The binder covered a patch on the Smr domain of endonuclease MutS2 from Thermotoga maritima where a helix, a strand and neighboring loops come together. This surface offered aromatic side chains, a glycine-rich loop and several positively charged residues.

Target sequence: IDIRGMTVEEAEPVVKKFIDDLMMNGISKGYIIHGKGTGKLASGVWEILRKDKRVVSFRFGTPSEGGTGVTVVEVK

Starting design, a 76-residue minibinder: SRAEVLAALEETFDMFIKVAREMNPGAEIDRAEARRRFYRAYRANPEEPEAEVSFRVRRPDGTVTEEPMLFAKPPQ

Backbone model:
Amino acid sequence: IDIRGMTVEEAEPVVKKFIDDLMMNGISKGYIIHGKGTGKLASGVWEILRKDKRVVSFRFGTPSEGGTGVTVVEVK
Amino acid sequence: SRAEVLAALEETFDMFIKVAREMNPGAEIDRAEARRRFYRAYRANPEEPEAEVSFRVRRPDGTVTEEPMLFAKPPQ
Repeated sequence: IDIRGMTVEEAEPVVKKFIDDLMMNGISKGYIIHGKGTGKLASGVWEILRKDKRVVSFRFGTPSEGGTGVTVVEVK
Repeated sequence: SRAEVLAALEETFDMFIKVAREMNPGAEIDRAEARRRFYRAYRANPEEPEAEVSFRVRRPDGTVTEEPMLFAKPPQ
């Protein structure tokens, strides 16, 4: 999922829907492209994921996954 | 290469600091301590593909919290 250029407010429902879709399709790992910038969108994404009980863990991507412009999320 | 690994680590560390600051507006983070913790976490358990580091964040009211952050170790 690519959320670059969104505000945190715009991204929140999109990220929550994305997690829901992963769960519904039995997919345990997703990629959220937010970009680097000042870290505002990334931090907003991380706050959303920290609060979501469906989320097992999340981290920045490896270089091959897109680096710190991407968050890799693992769900139940 | 070694140079690419070090660059990826520095980028990850810099982004963690940005995210921690965005998540805790007005908070103080000892960057030198945070860097020591980050590289210690990277070196720990060399067979593990991921590491977790906790950054101490001092809020304006004087309370100190730790912000745990997971990262993938750069591949060789």

The binder's first helix lay across target K36, S43, W46, F60 and T68, while its strands reached target W46, R50 and R59. All structures and binding outcomes here were computed, and none was tested by experiment. Each variant was made from the best design so far, called the incumbent, and compared with it.

## Variant 1: E11L and M15Q

Binder E11 formed a salt bridge with target K36 and a hydrogen bond to target T68, while binder M15 rested against target K36, F60 and T68. With E11L and M15Q, predicted binding was far looser than the incumbent's. The binder could not be placed reliably. Losing either a charge pair or a nonpolar contact could have been responsible.

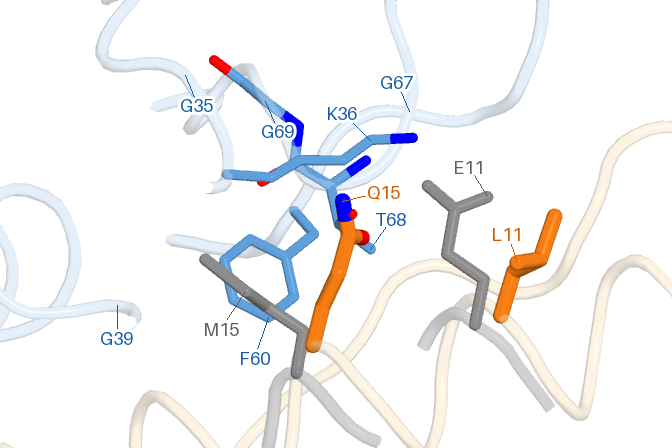
E11L and M15Q are laid onto the earlier pose near target K36, F60 and T68, with old side chains gray, new ones orange and target residues blue. In every panel, a dashed line is a polar contact in that particular model; the discussion ignores those that don't recur across predictions.

## Variant 2: T12K and E22M

In the first helix, T12 grazed target F60 and T68, and E22 lay against target G39 and K40. Calculations indicated that T12K with E22M strongly disfavored complex formation. No dependable binding geometry emerged. A long, charged lysine may have fitted poorly beside target F60, but neither mutation was tested alone.

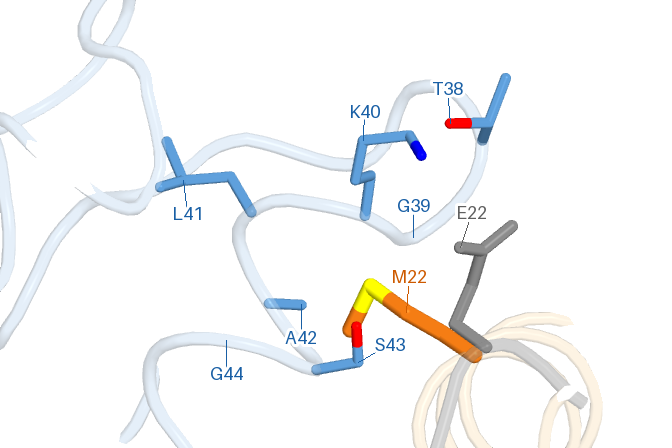
E22M is laid onto the earlier pose near target G39, K40 and S43.

## Variant 3: K18L

Binder K18, also in the first helix, hydrogen-bonded to the backbone of target G37 and leaned on target T38. Adding K18L was expected to leave binding about the same, and the mutation was not kept. Leucine only brushed those residues, which suggested that the lysine's hydrogen bond contributed little overall.

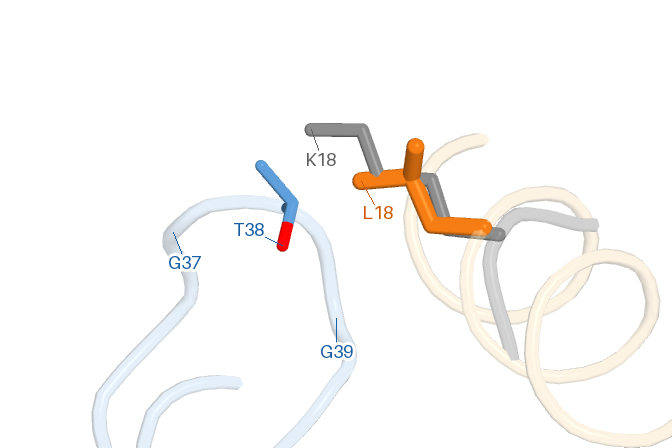
K18L is shown beside target G37, T38 and G39.

## Variant 4: E11N

E11N put a shorter, neutral amide in place of the glutamate that engaged target K36 and T68. Grafting it onto the incumbent loosened the predicted grip. The binder's position became uncertain. Since asparagine cannot form a salt bridge, this single mutation pointed to a need for glutamate's charge, its reach, or both.

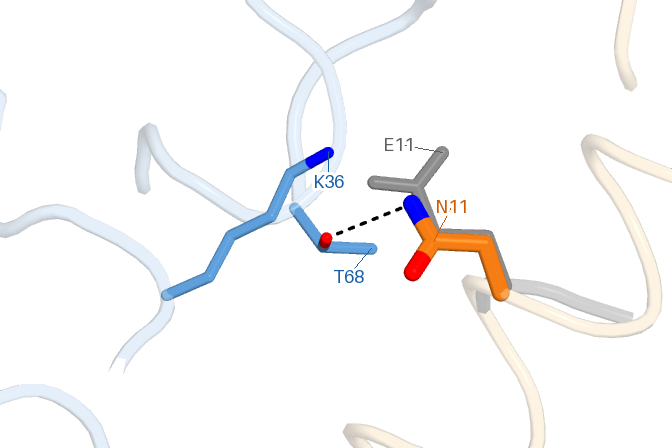
E11N is shown with target K36 and T68.

## Variant 5: V19E

Binder V19 projected from the first helix against target S43 and W46. Applied to this binder, V19E was predicted to be highly detrimental. No trustworthy model of the complex resulted. Burying a carboxylate against tryptophan would strip away its water without supplying an opposite charge, a likely source of the penalty.

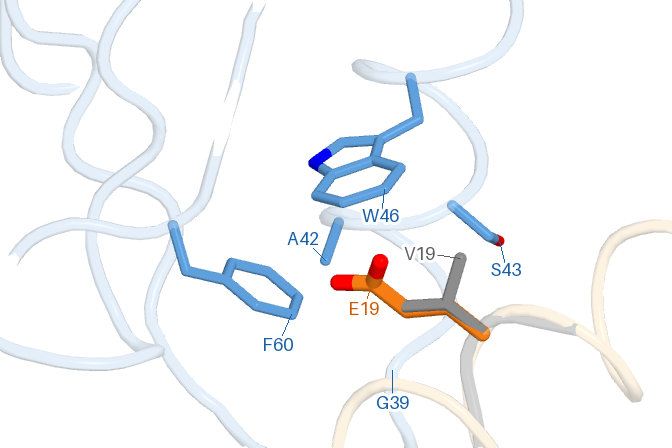
V19E is superimposed on the earlier pose near target S43, W46 and F60.

## Variant 6: E11K and M69Q

E11K reversed the charge facing target K36, and M69Q replaced a methionine of the second strand that touched target W46. The modelled binding was much looser than the incumbent's, and the new contacts could not be assigned. Repulsion between lysines and a poorer nonpolar partner for the tryptophan were both plausible causes.

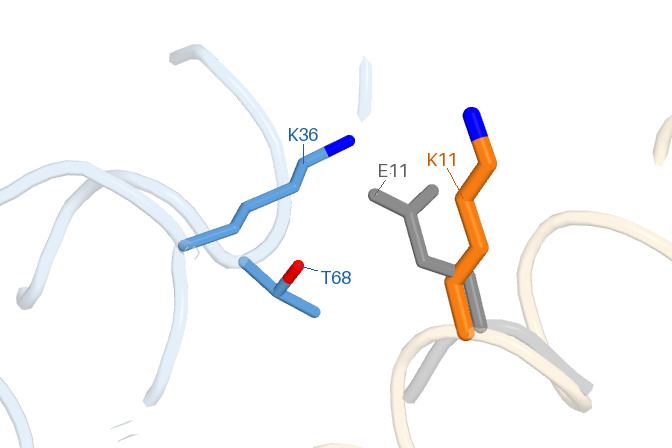
E11K is laid onto the earlier pose beside target K36 and T68.

## Variant 7: E50W

Binder E50, in the first strand, made a salt bridge with target R59. Calculations indicated that E50W strongly disfavored association. The binder found no well-defined placement. Although tryptophan can stack against arginine, it apparently could not substitute for the charge pair here.

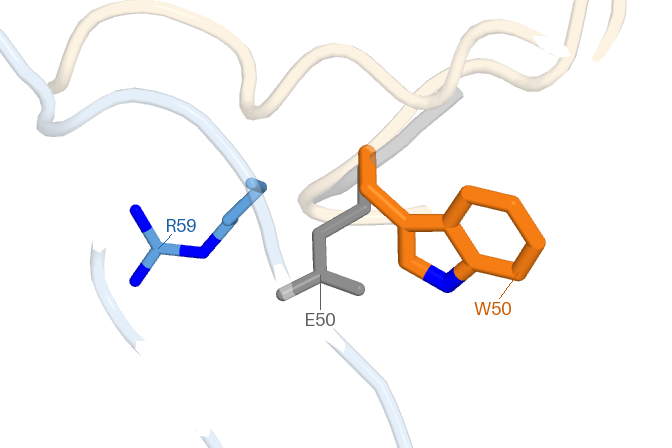
E50W is superimposed on the earlier pose next to target R59.

## Variant 8: E11D and E50F

E11D shortened the acid paired with target K36, while E50F removed the acid paired with target R59. Adding both was expected to make binding far weaker. The geometry of the complex was unresolved. The result echoed that of the other aromatic residue at binder position 50, so it left open whether aspartate could serve at position 11.

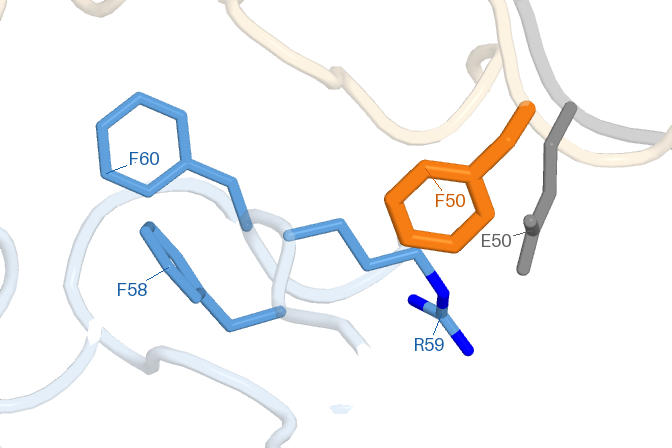
E50F is laid onto the earlier pose near target F58, R59 and F60.

## Variant 9: F16L and L70Q

Binder F16, in the first helix, pressed against target W46 and F60, and L70, in the second strand, lay against target R59. Grafting F16L and L70Q onto the incumbent greatly improved its predicted grip, and this variant replaced the starting design as incumbent.

Binder L16 kept both aromatic partners, whereas Q70 made only glancing contact with target W46, S57, F58 and R59. The smaller leucine may have settled more comfortably against the rings, and glutamine may have suited a partly exposed site. Their contributions could not be separated.

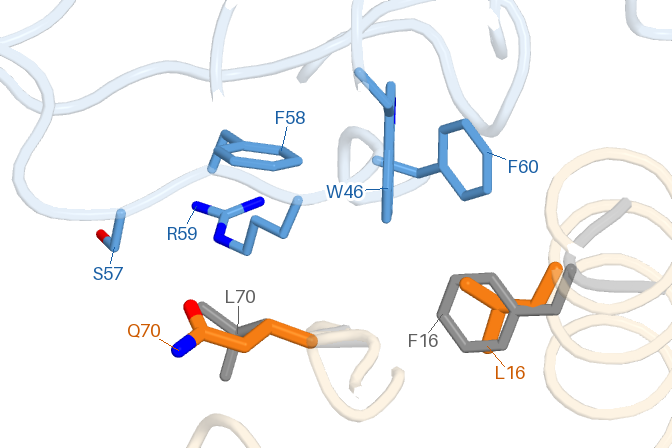
F16L and L70Q are shown with target W46, S57, F58, R59 and F60.

## Variant 10: A72Y

Binder A72, in the second strand, sat against target R59. A72Y was predicted to be highly detrimental to binding. Tyrosine retained that contact and reached target T62. Elsewhere, binder E22 gained contact with target G39, and binder P68 formed a backbone hydrogen bond with target R50. These added contacts did not explain the loss.

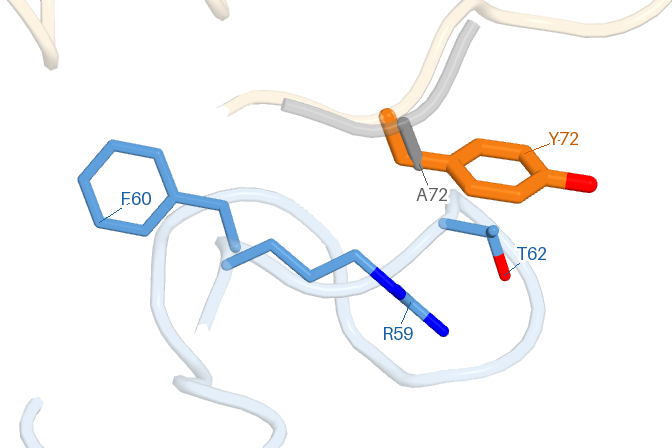
A72Y is shown beside target R59, F60 and T62.

## Variant 11: M69L

M69L substituted a branched side chain for the flexible methionine against target W46. Predicted binding was looser than the incumbent's. Leucine still touched the tryptophan, but binder M23 lost contact with target S43 and W46. The change of shape may therefore have disturbed packing along the neighboring helix.

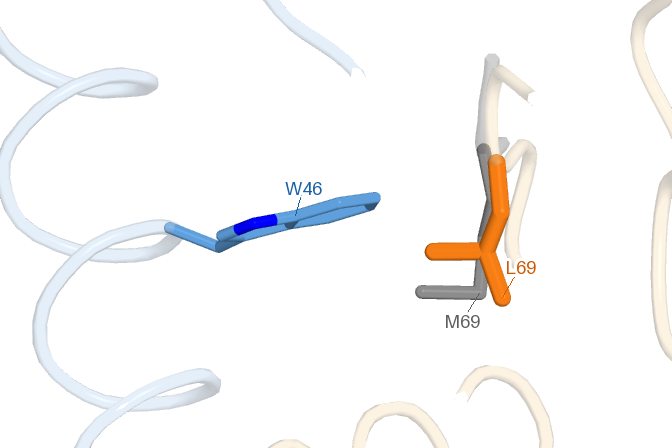
M69L is shown against target W46.

## Variant 12: L16I

Binder L16 contacted target W46 and F60, and L16I moved its branch point closer to the backbone. Calculations indicated that this strongly disfavored complex formation.

Isoleucine kept only target F60. Binder M23 also lost target W46, and binder E11 lost its hydrogen bond to target T68, although binder A72 gained target T62. Because leucine and isoleucine are isomers, the likely cause was shape, with a poor local fit shifting the helix.

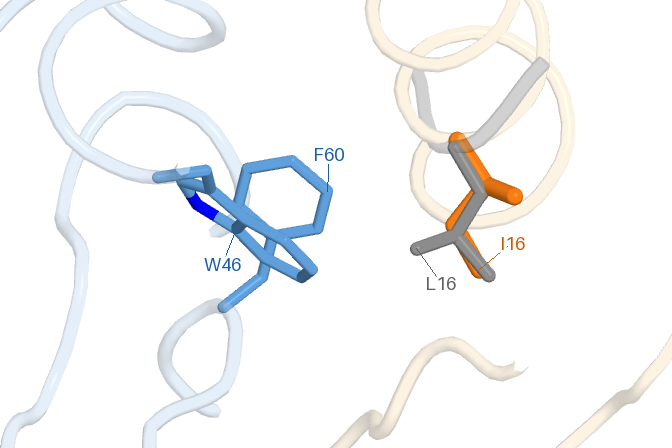
L16I is shown with target W46 and F60.

## Variant 13: E22L

In the incumbent's first helix, E22 rested against target K40 without forming a salt bridge. Adding E22L was expected to make binding tighter, and the variant became the incumbent, retaining F16L and L70Q. Leucine contacted target G39 and S43 as well as K40. A nonpolar, helix-favoring side chain probably covered this spot better than an unpaired acid.

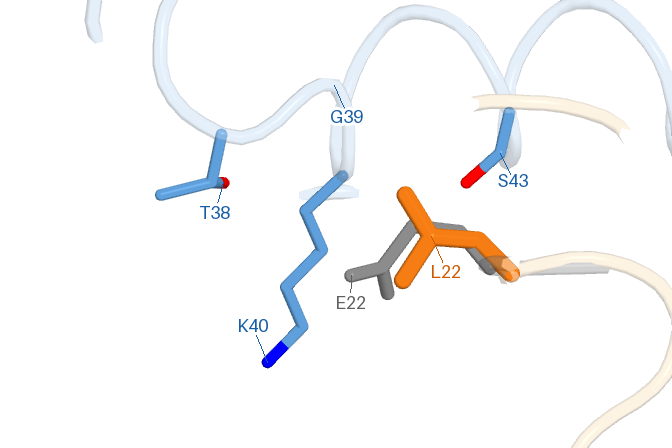
E22L is shown near target G39, K40 and S43.

## Variant 14: L16A and M23G

Binder L16 met target W46 and F60, while M23, farther along the same helix, spanned target S43, W46, E47 and R50. Grafting L16A and M23G onto the incumbent greatly loosened its computed grip.

Alanine scarcely reached target F60, glycine made a backbone hydrogen bond with target S43, and binder E11 no longer nestled against target T68. Lost nonpolar bulk at either site, or glycine's tendency to destabilize helices, could have accounted for the result.

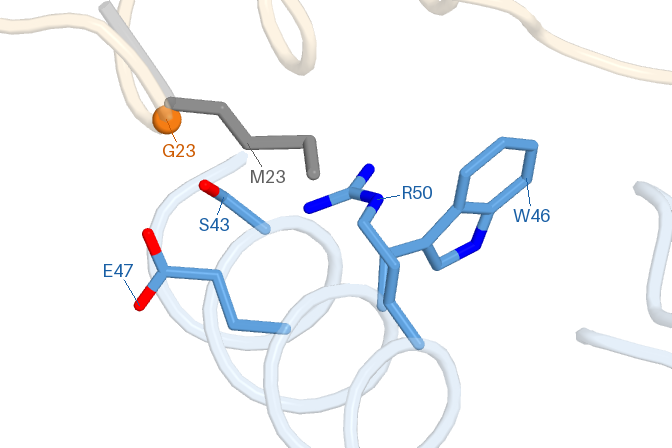
M23G is shown with target S43, W46, E47 and R50.

## Variant 15: F71E

Binder F71, in the second strand, only skimmed target R59. Applied to the incumbent, F71E was predicted to be severely detrimental. The binder had no reliable placement. So light an original contact could hardly explain this, and the phenylalanine may instead have supported the binder's own fold.

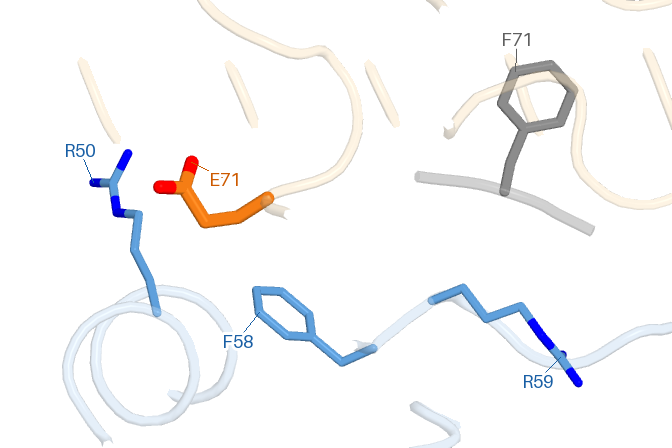
F71E is laid onto the earlier pose near target R50, F58 and R59.

## Variant 16: E11T and M23Y

E11T removed the carboxylate serving target K36 and T68, and M23Y introduced a ring where methionine met target S43, W46, E47 and R50. Binding was modelled as far looser than the incumbent's, with no clear arrangement of the partners. Loss of the salt bridge was consistent with earlier variants at position 11, though crowding by tyrosine may also have contributed.

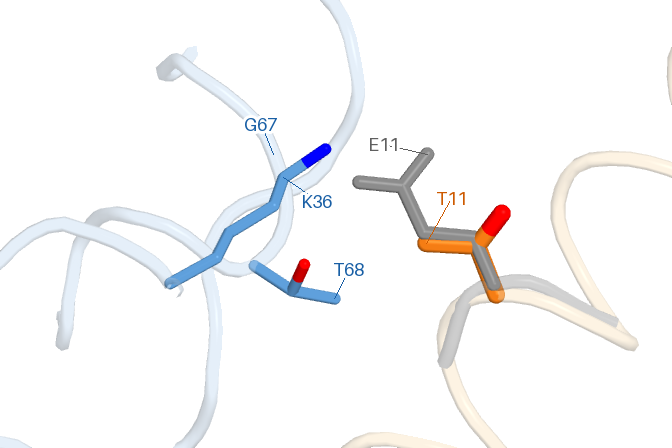
E11T is superimposed on the earlier pose near target K36, G67 and T68.

## Variant 17: M23L and Q70T

Binder M23 stretched along the target helix from S43 to R50, while binder Q70 lightly touched target W46, S57, F58 and R59. Calculations indicated that M23L with Q70T disfavored complex formation.

Leucine kept target S43, E47 and R50 but missed W46, and threonine retained faint contact with target W46, F58 and R59. Methionine's longer reach may have mattered, although an effect of Q70T could not be excluded.

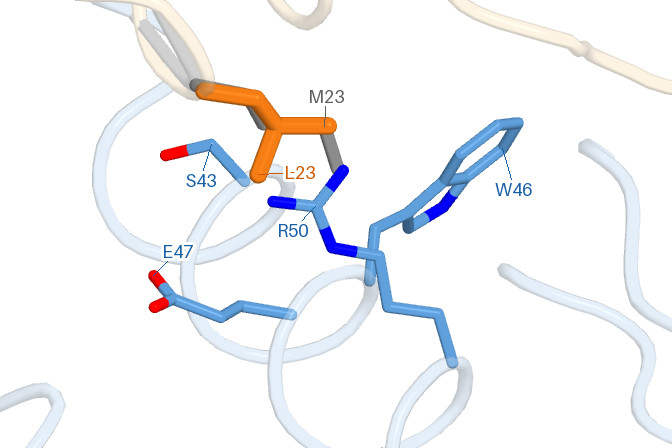
M23L is shown beside target S43, W46, E47 and R50.

## Variant 18: A34G

Binder A34 lay in the second helix and had no persistent contact with the target. Adding A34G was expected to tighten binding, and the variant became the incumbent. Glycine likewise stayed clear of the target, while binder K18 ceased to lean on target T38. The contacts offered no explanation for the gain.

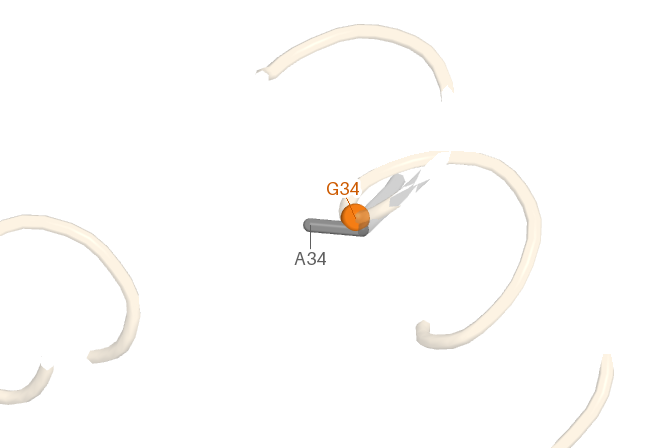
A34G is shown, with no target residue near enough to be drawn.

## The final design and the target's preferences

The best design overall carried F16L, E22L, A34G and L70Q. Its interface was modelled with confidence, and its predicted binding was far better than that of the starting design.

Final sequence: SRAEVLAALEETFDMLIKVARLMNPGAEIDRAEGRRRFYRAYRANPEEPEAEVSFRVRRPDGTVTEEPMQFAKPPQ

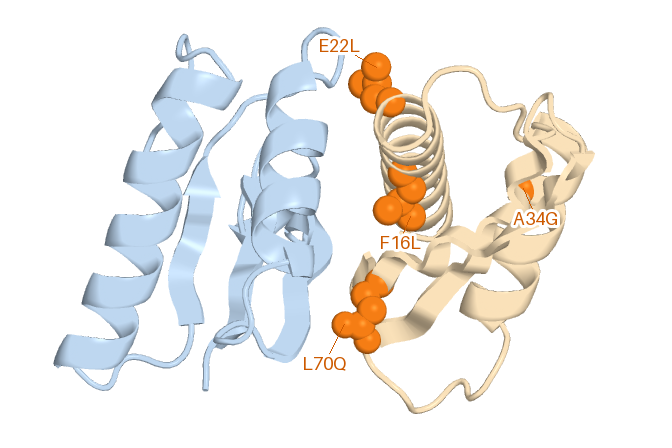
The whole final complex is shown with the target pale blue, the binder pale orange and the side chains that differ from the start as orange spheres.

The predictions favored a closely fitted nonpolar center over target W46 and F60, supplied by binder M15, L16, V19, M23 and M69. Shape appeared to matter as well as hydrophobicity. Leucine was preferred to isoleucine at position 16, and methionine to leucine at 69, while the case for methionine at 15 and 23 rested on paired mutations. Beside this center, leucine at 22 suited the surface around target G39 and S43. The benefit of L16 over phenylalanine was seen only together with Q70, and that of G34 remained unexplained.

Around the center, the predictions favored glutamates facing positive charges: binder E11 with target K36 and nearby T68, and binder E50 with target R59. Binder E67 also paired with target R50 but was never varied, and the hydrogen bond from binder K18 seemed dispensable. The changes to avoid, according to the predictions, were removing the acids at binder positions 11 and 50, placing an acid at 19 or 71, trimming 16 and 23 together, and replacing the small alanine at 72 with a bulky ring.